Researcher: The target is 23358_t:CDS:1 from Cetraspora pellucida, or possibly one domain of it: MNIQTKSLITLIQCNINNYIYGNDIARYFTISEQDLLTETENNRVCKIIDKVTKTLTDENNNYLQSIFKNLNVFTIFTTIKTEIQKCTNKKQLIDYIDSLTKKYILQ

The starting binder is an antibody Fv, numbered sequentially along each chain: VH: EVQLVESGGGLIQPGGSLRLSCAASGLTVSNYAMSWVRQAPGKGLEWVSVIEGDGDTYYADSVKGRFTISRDNSKNTLYLQMNSLRAEDTAVYYCARDTMGLDSWGQGTLVTVSS VL: DIQMTQSPSSLSASVGDRVTITCQASQDIGGGLNWYQQKPGKAPKLLIYNATSLQTGVPSRFSGSGSGTDFTFTISSLQPEDIATYYCQQSGVTSSTFGQGTRLEIK

Predicted structure:
Amino acid sequence: MNIQTKSLITLIQCNINNYIYGNDIARYFTISEQDLLTETENNRVCKIIDKVTKTLTDENNNYLQSIFKNLNVFTIFTTIKTEIQKCTNKKQLIDYIDSLTKKYILQ
Amino acid sequence: EVQLVESGGGLIQPGGSLRLSCAASGLTVSNYAMSWVRQAPGKGLEWVSVIEGDGDTYYADSVKGRFTISRDNSKNTLYLQMNSLRAEDTAVYYCARDTMGLDSWGQGTLVTVSS
Amino acid sequence: DIQMTQSPSSLSASVGDRVTITCQASQDIGGGLNWYQQKPGKAPKLLIYNATSLQTGVPSRFSGSGSGTDFTFTISSLQPEDIATYYCQQSGVTSSTFGQGTRLEIK
């Protein structure tokens, strides 16, 4: 996996964590399975992925646009959105988002 | 360079209709969430509507059912159709690109709703 | 709907002063809070997104902090060109809300 795709995944992690708990370590440790995800929140998380990927592929950066159109890269982000849509609580969501480091970045 | 240019503002009577346009250059409107924000004279900012990159639309309660946000990708243009206008709709209307926040704004177009 | 309350409504400070503006959300919004500057006759300008992230090209004297419901915007050393009205904004999926604004003047 190339460095630009790893950077996009890192930005997704940062922005979703910010949305859910403000990147505040104390709040991170208070999240539990009792913190349900609403449909509205789930949709917002998926739209964060779209916003992050579009920001790095803006029209002045043709190289990043070509990476975004790569089928393997598209499949990675589609898979992430699909797995996020299976989450029913914030604990599941944050655990999945944390897992992306091992799955995509440390390879 | 990103540029957003609003047009279509003017004087209209209560109950009338008006369509605002926001012509974009330096960005493709269908790639981004695009918003309308208004500001009544001497007042604060009020979010009006957004169309997301996937086409989903959302509205402030104050305009829901009366205003419609849309876009024409072939013209790279955002629209706001405003129906059943009221005096409280009098404002400068801005279009803005929403990425991590509203990071590019037009200059605004004035809508005055007055008898 | 989420209500955003800014404090103070207006303030005066001297060049070089540390200026602090607060914003309170009626419910937990994580870190989904932006700050804007608006000078008279101009469109607003994004300064800070995601509560703490500085927009490209914005001077480092501007900063933001907070998560959940309580947020702070700081100008570390006030400059003459910082005369403006400042707005916070919660950026949600189905709605967005601005604070009422804080008018900043130089003594």
């Amino acid at each position: 996996m190339n460095i630009q795709t790893k950077s996009l995944i890192t930005l997704i992690q940062c922005n979703i964590n910010n949305y859910i708990y403000g990147n505040d370590i104390a709040r991170y440790f208070t999240i539990s399975e009792q913190d349900l995800l609403t449909e509205t929140e789930n949709n917002r998380v998926c739209k964060i992925i779209d916003k992050v990927t579009k920001t790095l592929t803006d029209e002045n950066n043709n190289y990043l646009q070509s990476i975004f159109k790569n089928l393997n890269v598209f499949t990675i982000f589609t898979t992430i959105k699909t797995e996020i849509q299976k989450c029913t609580n914030k604990k599941q969501l944050i655990d999945y988002i944390d897992s992306l480091t091992k799955k995509y970045i440390l390879q | 360079e990103v540029q957003l240019v609003e047009s279509g503002g003017g004087l209209i009577q209560p109950g009338g209709s008006l369509r605002l346009s926001c012509a974009a250059s330096g960005l493709t409107v269908s790639n981004y969430a695009m918003s309308w924000v208004r500001q009544a004279p001497g007042k604060g900012l009020e979010w009006v509507s957004v169309i997301e990159g996937d086409g989903d639309t959302y509205y402030a309660d104050s305009v829901k059912g009366r205003f419609t946000i849309s876009r024409d990708n072939s013209k790279n243009t955002l629209y706001l159709q405003m129906n059943s206008l009221r005096a409280e709709d009098t404002a400068v209307y801005y279009c803005a690109r929403d990425t991590m926040g509203l990071d590019s704004w037009g200059q605004g177009t004035l809508v005055t709703v007055s008898s | 709907d989420i209500q955003m309350t800014q404090s103070p409504s207006s303030l005066s400070a001297s060049v070089g002063d540390r200026v602090t503006i607060t914003c309170q959300a009626s419910q937990d919004i994580g870190g989904g809070l932006n700050w804007y500057q608006q000078k008279p006759g101009k469109a607003p300008k994004l300064l800070i997104y995601n509560a703490t992230s500085l927009q490209t090209g914005v001077p480092s004297r501007f900063s933001g902090s907070g998560s959940g419901t309580d947020f702070t915007f700081t100008i570390s050393s006030l400059q003459p060109e910082d005369i403006a009205t400042y707005y916070c904004q919660q950026s949600g999926v189905t709605s967005s809300t601005f604070g009422q604004g804080t008018r900043l003047e130089i003594k």

How does it sit?

Modeller: All structures and binding effects here are computed estimates, untested by experiment. The Fv covers a mostly helical surface. Heavy D54 and D56 form salt bridges with target K47, heavy D98 with target K51, and light D28 with target R27. Heavy M100 rests against target N15 and V52, while light G31 and N50 hydrogen-bond to target N18.

Researcher: What happens with heavy D54->Y and light N50->H?

Modeller: Heavy D54 pairs with target K47, and light N50 hydrogen-bonds to target N15 and N18. This candidate is a far poorer predicted binder than the start, with no reliable placement. Losing the charge or fitting a ring between the target asparagines could be responsible.

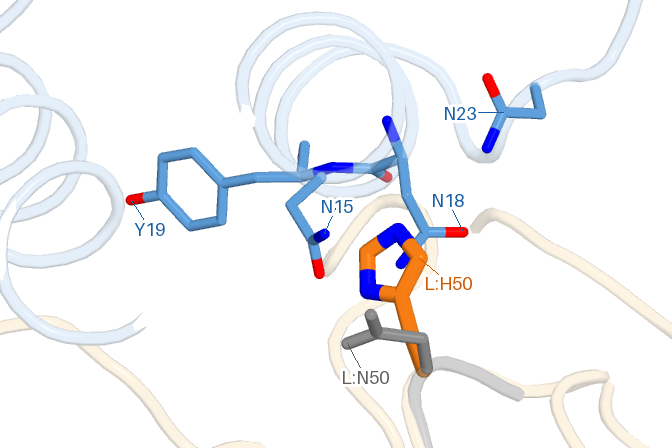
Light N50->H near target N15, N18 and Y19, with the old side chain gray, the new one orange and target residues blue. These views use one predicted model apiece and draw its polar contacts as dashes; the description keeps to bonds found in a majority of the models.

Researcher: And light G30->K?

Modeller: The glycine grazes target N18, Y19, G22 and R27. Lysine makes a much poorer predicted binder. No dependable pose emerges; a long, positive side chain may be crowded here or repelled by target R27.

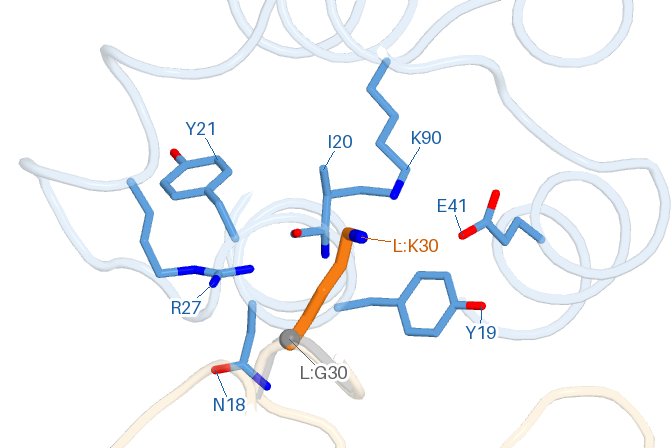
Light G30->K among target N18, Y19, I20, Y21 and R27.

Researcher: What about light G92->F?

Modeller: This glycine only brushes target R44. The candidate is a far better predicted binder and becomes the working design. Light F92 lies against target Y19, and heavy M100 gains contact with target K51. The ring probably helps by covering aromatic surface that glycine leaves exposed.

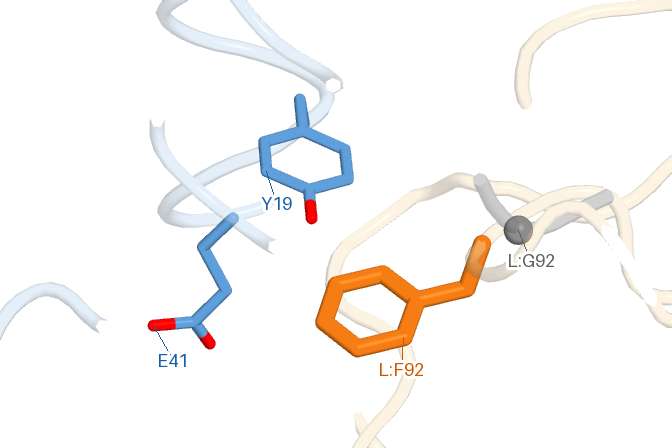
Light G92->F beside target Y19 and E41.

Researcher: How does heavy D54->Q fare?

Modeller: It replaces the aspartate paired with target K47 and gives a poorer predicted binder. Glutamine finds no lasting contact, and heavy D56 also loses its bridge to that lysine. New contacts, including a hydrogen bond from heavy Y58 to target K47, apparently cannot replace the charge pairing.

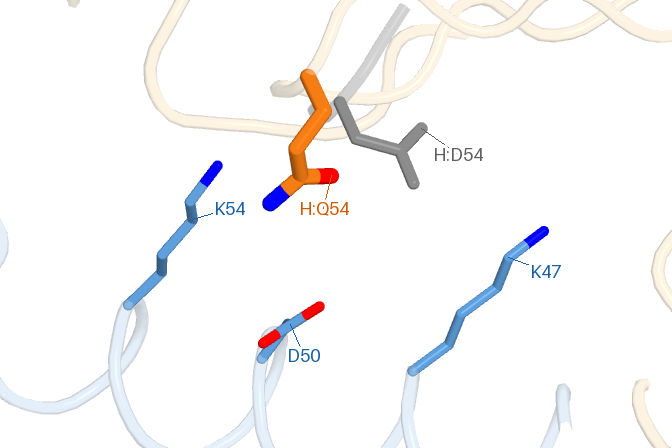
Heavy D54->Q near target K47, D50 and K54.

Researcher: Suppose heavy E52->G comes with heavy D98->A.

Modeller: Heavy E52 leans on target K47, and heavy D98 bridges to target K51. The result is a far poorer predicted binder, without a trustworthy pose. Stripping acids from opposite these lysines is the likely cause, though I cannot divide the blame.

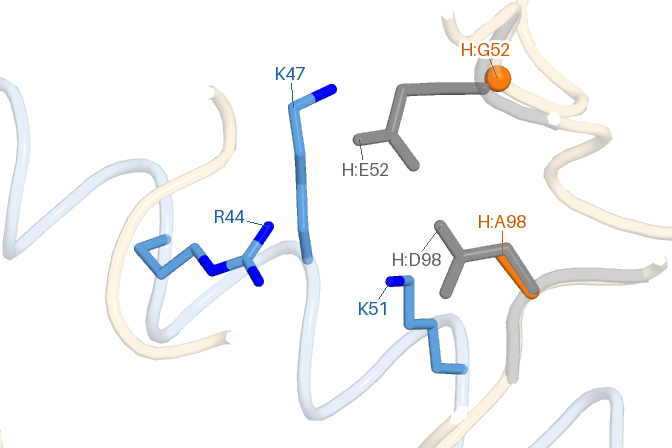
Heavy E52->G and D98->A with target R44, K47 and K51.

Researcher: And heavy Y32->R with heavy E52->Q?

Modeller: The tyrosine hydrogen-bonds to target D58, while the glutamate touches target K47. Together the edits yield a much poorer predicted binder whose placement is uncertain. Both make the binder more positive, which may suit this lysine-rich stretch badly.

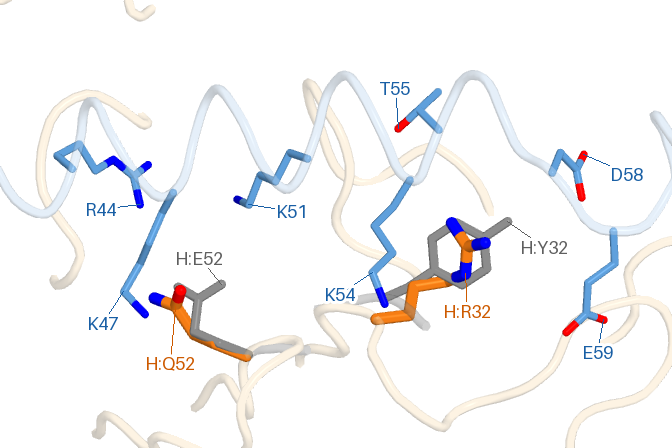
Heavy E52->Q and Y32->R with target R44, K47, K54 and D58.

Researcher: What do light N50->D and F92->S do?

Modeller: Light N50 bonds to target N15 and N18, and light F92 covers target Y19. This is a far poorer predicted binder. The pose shifts: light D50 meets target N18 and Y19 and bridges to target R44, while light S92 merely skims target Y19 and T40. Heavy M100 gains packing, but heavy E52, D54 and D56 lose target K47. The new charge, the missing ring or both may pull the Fv out of register.

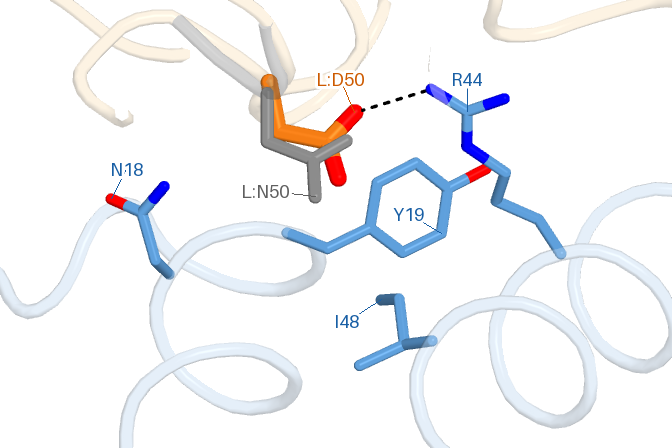
Light N50->D near target N18, Y19, R44 and I48, with the old binder laid onto the new pose.

Researcher: What about heavy Y32->I with light G32->R?

Modeller: Heavy Y32 bonds to target D58, and light G32 scarcely reaches target N18. A far better predicted binder results, so both edits join light F92 in the working design. Light R32 packs against target Y19, heavy I32 grazes target K54 and T55, and heavy M100 trades target V52 for N15 and I48. Extra packing may outweigh the arginine's closeness to positive target R44, but neither edit is tested alone.

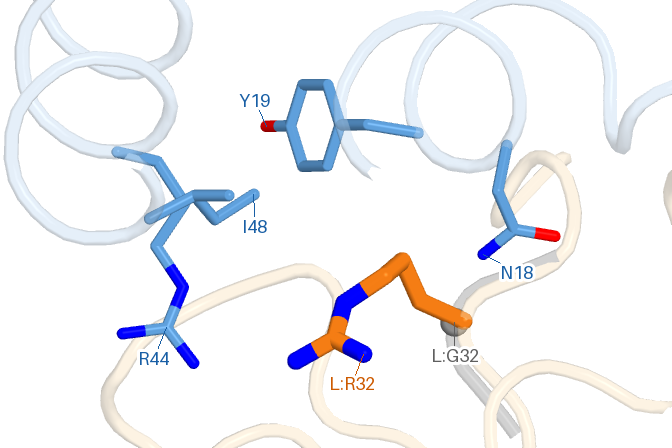
Light G32->R among target N18, Y19, R44 and I48.

Researcher: How about heavy I32->T and Y58->F?

Modeller: Both old residues make only glancing contact, the isoleucine with target K54 and T55, the tyrosine with target N43 and K47. The candidate is a comparable predicted binder, and the working design stays. Neither replacement holds a steady contact, suggesting that these side chains contribute little.

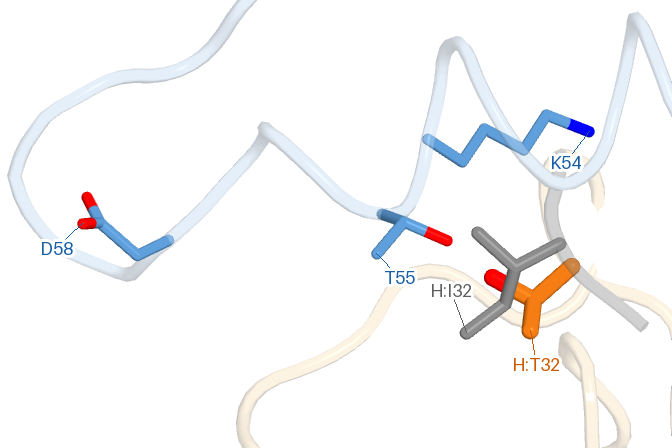
Heavy I32->T near target K54, T55 and D58.

Researcher: And heavy T99->E with light G31->T?

Modeller: Heavy T99 has a backbone hydrogen bond with target K51 and rests on target T55; light G31 bonds backbone to backbone with target N18. They give way to a much poorer predicted binder. It docks differently, with heavy E99 brushing target T40, N43 and R44, and light T31 bonding to target Q85. The original fit may not accommodate one or both larger side chains.

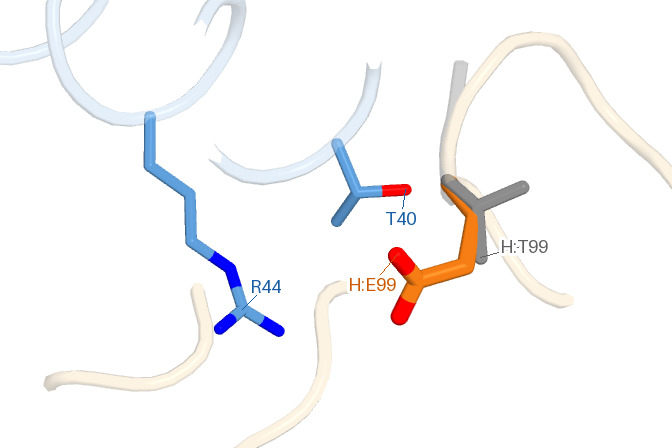
Heavy T99->E near target T40 and R44, with the old binder laid onto the new pose.

Researcher: What comes of heavy T99->Y with light N50->D?

Modeller: The threonine contacts target K51 and T55, the asparagine target N15 and N18. This candidate is a poorer predicted binder. Heavy Y99 preserves the threonine's contacts, whereas light D50 keeps target N18 but loses the bond to N15. Light R32 also replaces heavy M100 against target I48. Aspartate lacks the amide's hydrogen-bond donor, a plausible cause, although the tyrosine could contribute.

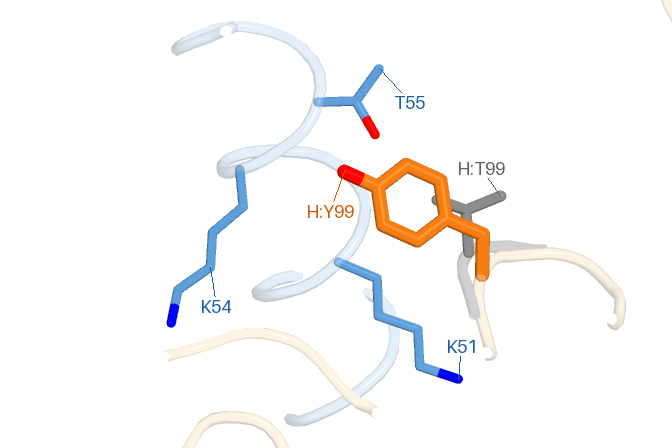
Heavy T99->Y beside target K51, K54 and T55.

Researcher: And heavy I32->N with heavy E52->L?

Modeller: The isoleucine skims target K54 and T55. The glutamate now bridges to target R44 as well as touching K47. Replacing them gives a far poorer predicted binder that cannot be placed reliably. I suspect the lost acid, since heavy position 32 appears to tolerate threonine, but the effects are not separated.

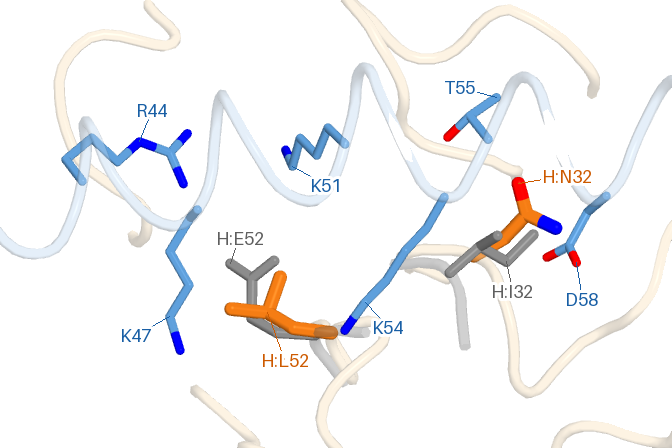
Heavy E52->L and I32->N with target R44, K47, K54 and T55.

Researcher: What does light N50->L do?

Modeller: It removes the amide bonded to target N15 and N18, and the candidate is a much poorer predicted binder. There is no credible pose to inspect. Leucine is similar in size but its side chain cannot hydrogen-bond, so this single edit suggests those polar contacts matter.

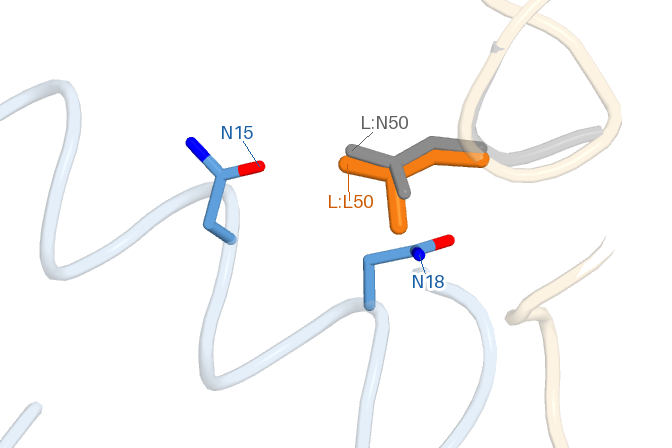
Light N50->L beside target N15 and N18.

Researcher: How do heavy R97->H and light V93->A compare?

Modeller: Heavy R97 forms a salt bridge with target E59, and light V93 lightly touches target R44. As a predicted binder the candidate is about equal, so the working design is unchanged. Histidine makes no stable contact, alanine still grazes target R44, and hydrogen bonds rearrange at light N50 and F92. The bridge to target E59 seems dispensable.

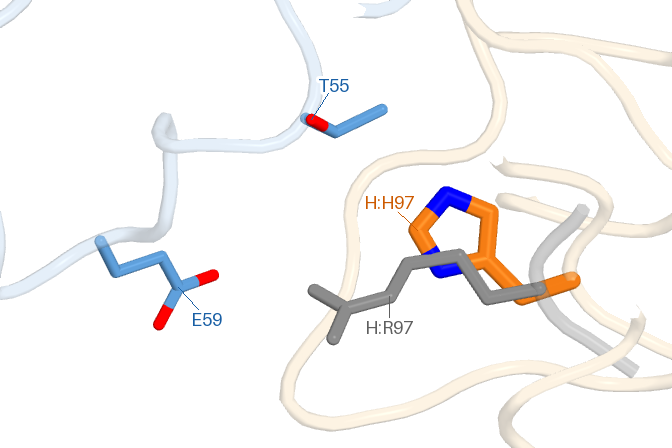
Heavy R97->H near target T55 and E59.

Researcher: What about heavy E52->D with light G30->S?

Modeller: The glutamate engages target R44 and K47; the glycine lies just against target N18, Y19, I20, G22 and R27. The pair produces a far poorer predicted binder with no settled placement. Charge is preserved, so perhaps aspartate is too short, or even serine is too large for the glycine's space.

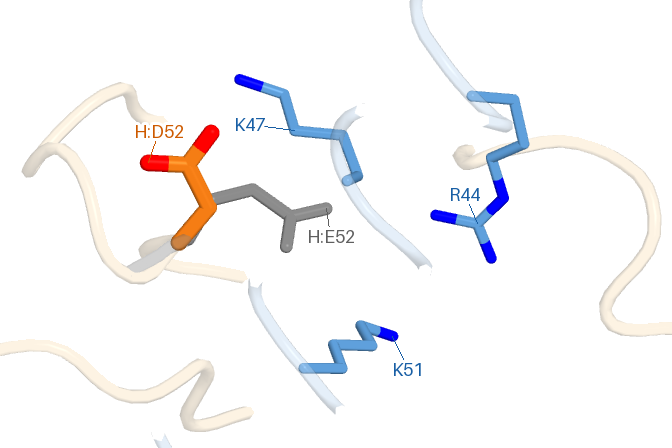
Heavy E52->D with target R44, K47 and K51.

Researcher: And heavy G53->T with light N50->L?

Modeller: Heavy G53 brushes target K54, and light N50 bonds to target N15 and N18. Here too we get a much poorer predicted binder, with its pose unresolved. The leucine is damaging by itself, so this says little about the threonine.

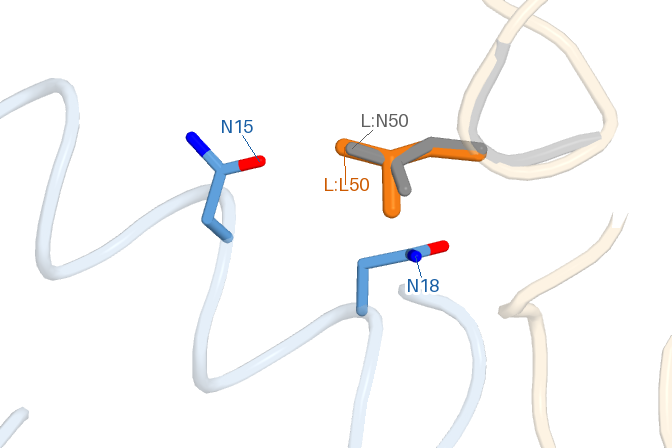
Light N50->L next to target N15 and N18.

Researcher: Which design is best overall?

Modeller: The one carrying light G92->F, light G32->R and heavy Y32->I. It is a far better predicted binder than the start, with a confidently modelled interface: VH: EVQLVESGGGLIQPGGSLRLSCAASGLTVSNIAMSWVRQAPGKGLEWVSVIEGDGDTYYADSVKGRFTISRDNSKNTLYLQMNSLRAEDTAVYYCARDTMGLDSWGQGTLVTVSS VL: DIQMTQSPSSLSASVGDRVTITCQASQDIGGRLNWYQQKPGKAPKLLIYNATSLQTGVPSRFSGSGSGTDFTFTISSLQPEDIATYYCQQSFVTSSTFGQGTRLEIK

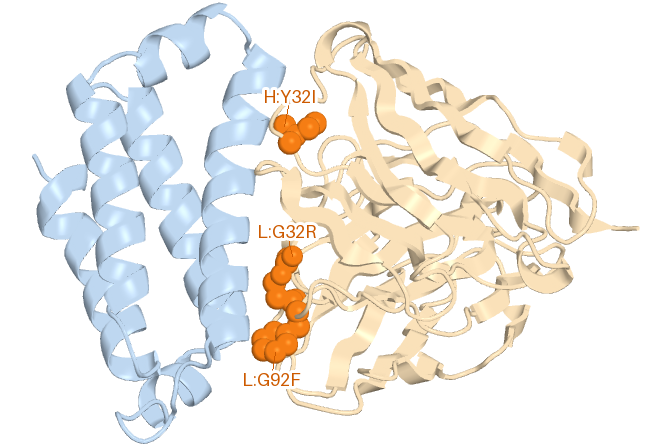
The whole final complex, with the target pale blue, the binder pale orange and side chains that differ from the start as orange spheres.

Researcher: What does this target want from a binder?

Modeller: The predictions favor acids facing its basic helix: heavy E52 at target R44 and K47, heavy D54 and D56 at target K47, and heavy D98 at target K51. They favor covering target Y19 with an aromatic ring at light 92, possibly helped by arginine at light 32, and keeping asparagine at light 50 for target N15 and N18. Heavy T99 and M100 supply further modelled packing, while heavy R97 and Y58 and light V93 look more forgiving.

They disfavor neutralizing those acids, replacing light N50, or enlarging light G30 and G31, although the evidence for heavy E52, heavy D98 and light G31 comes only from paired edits.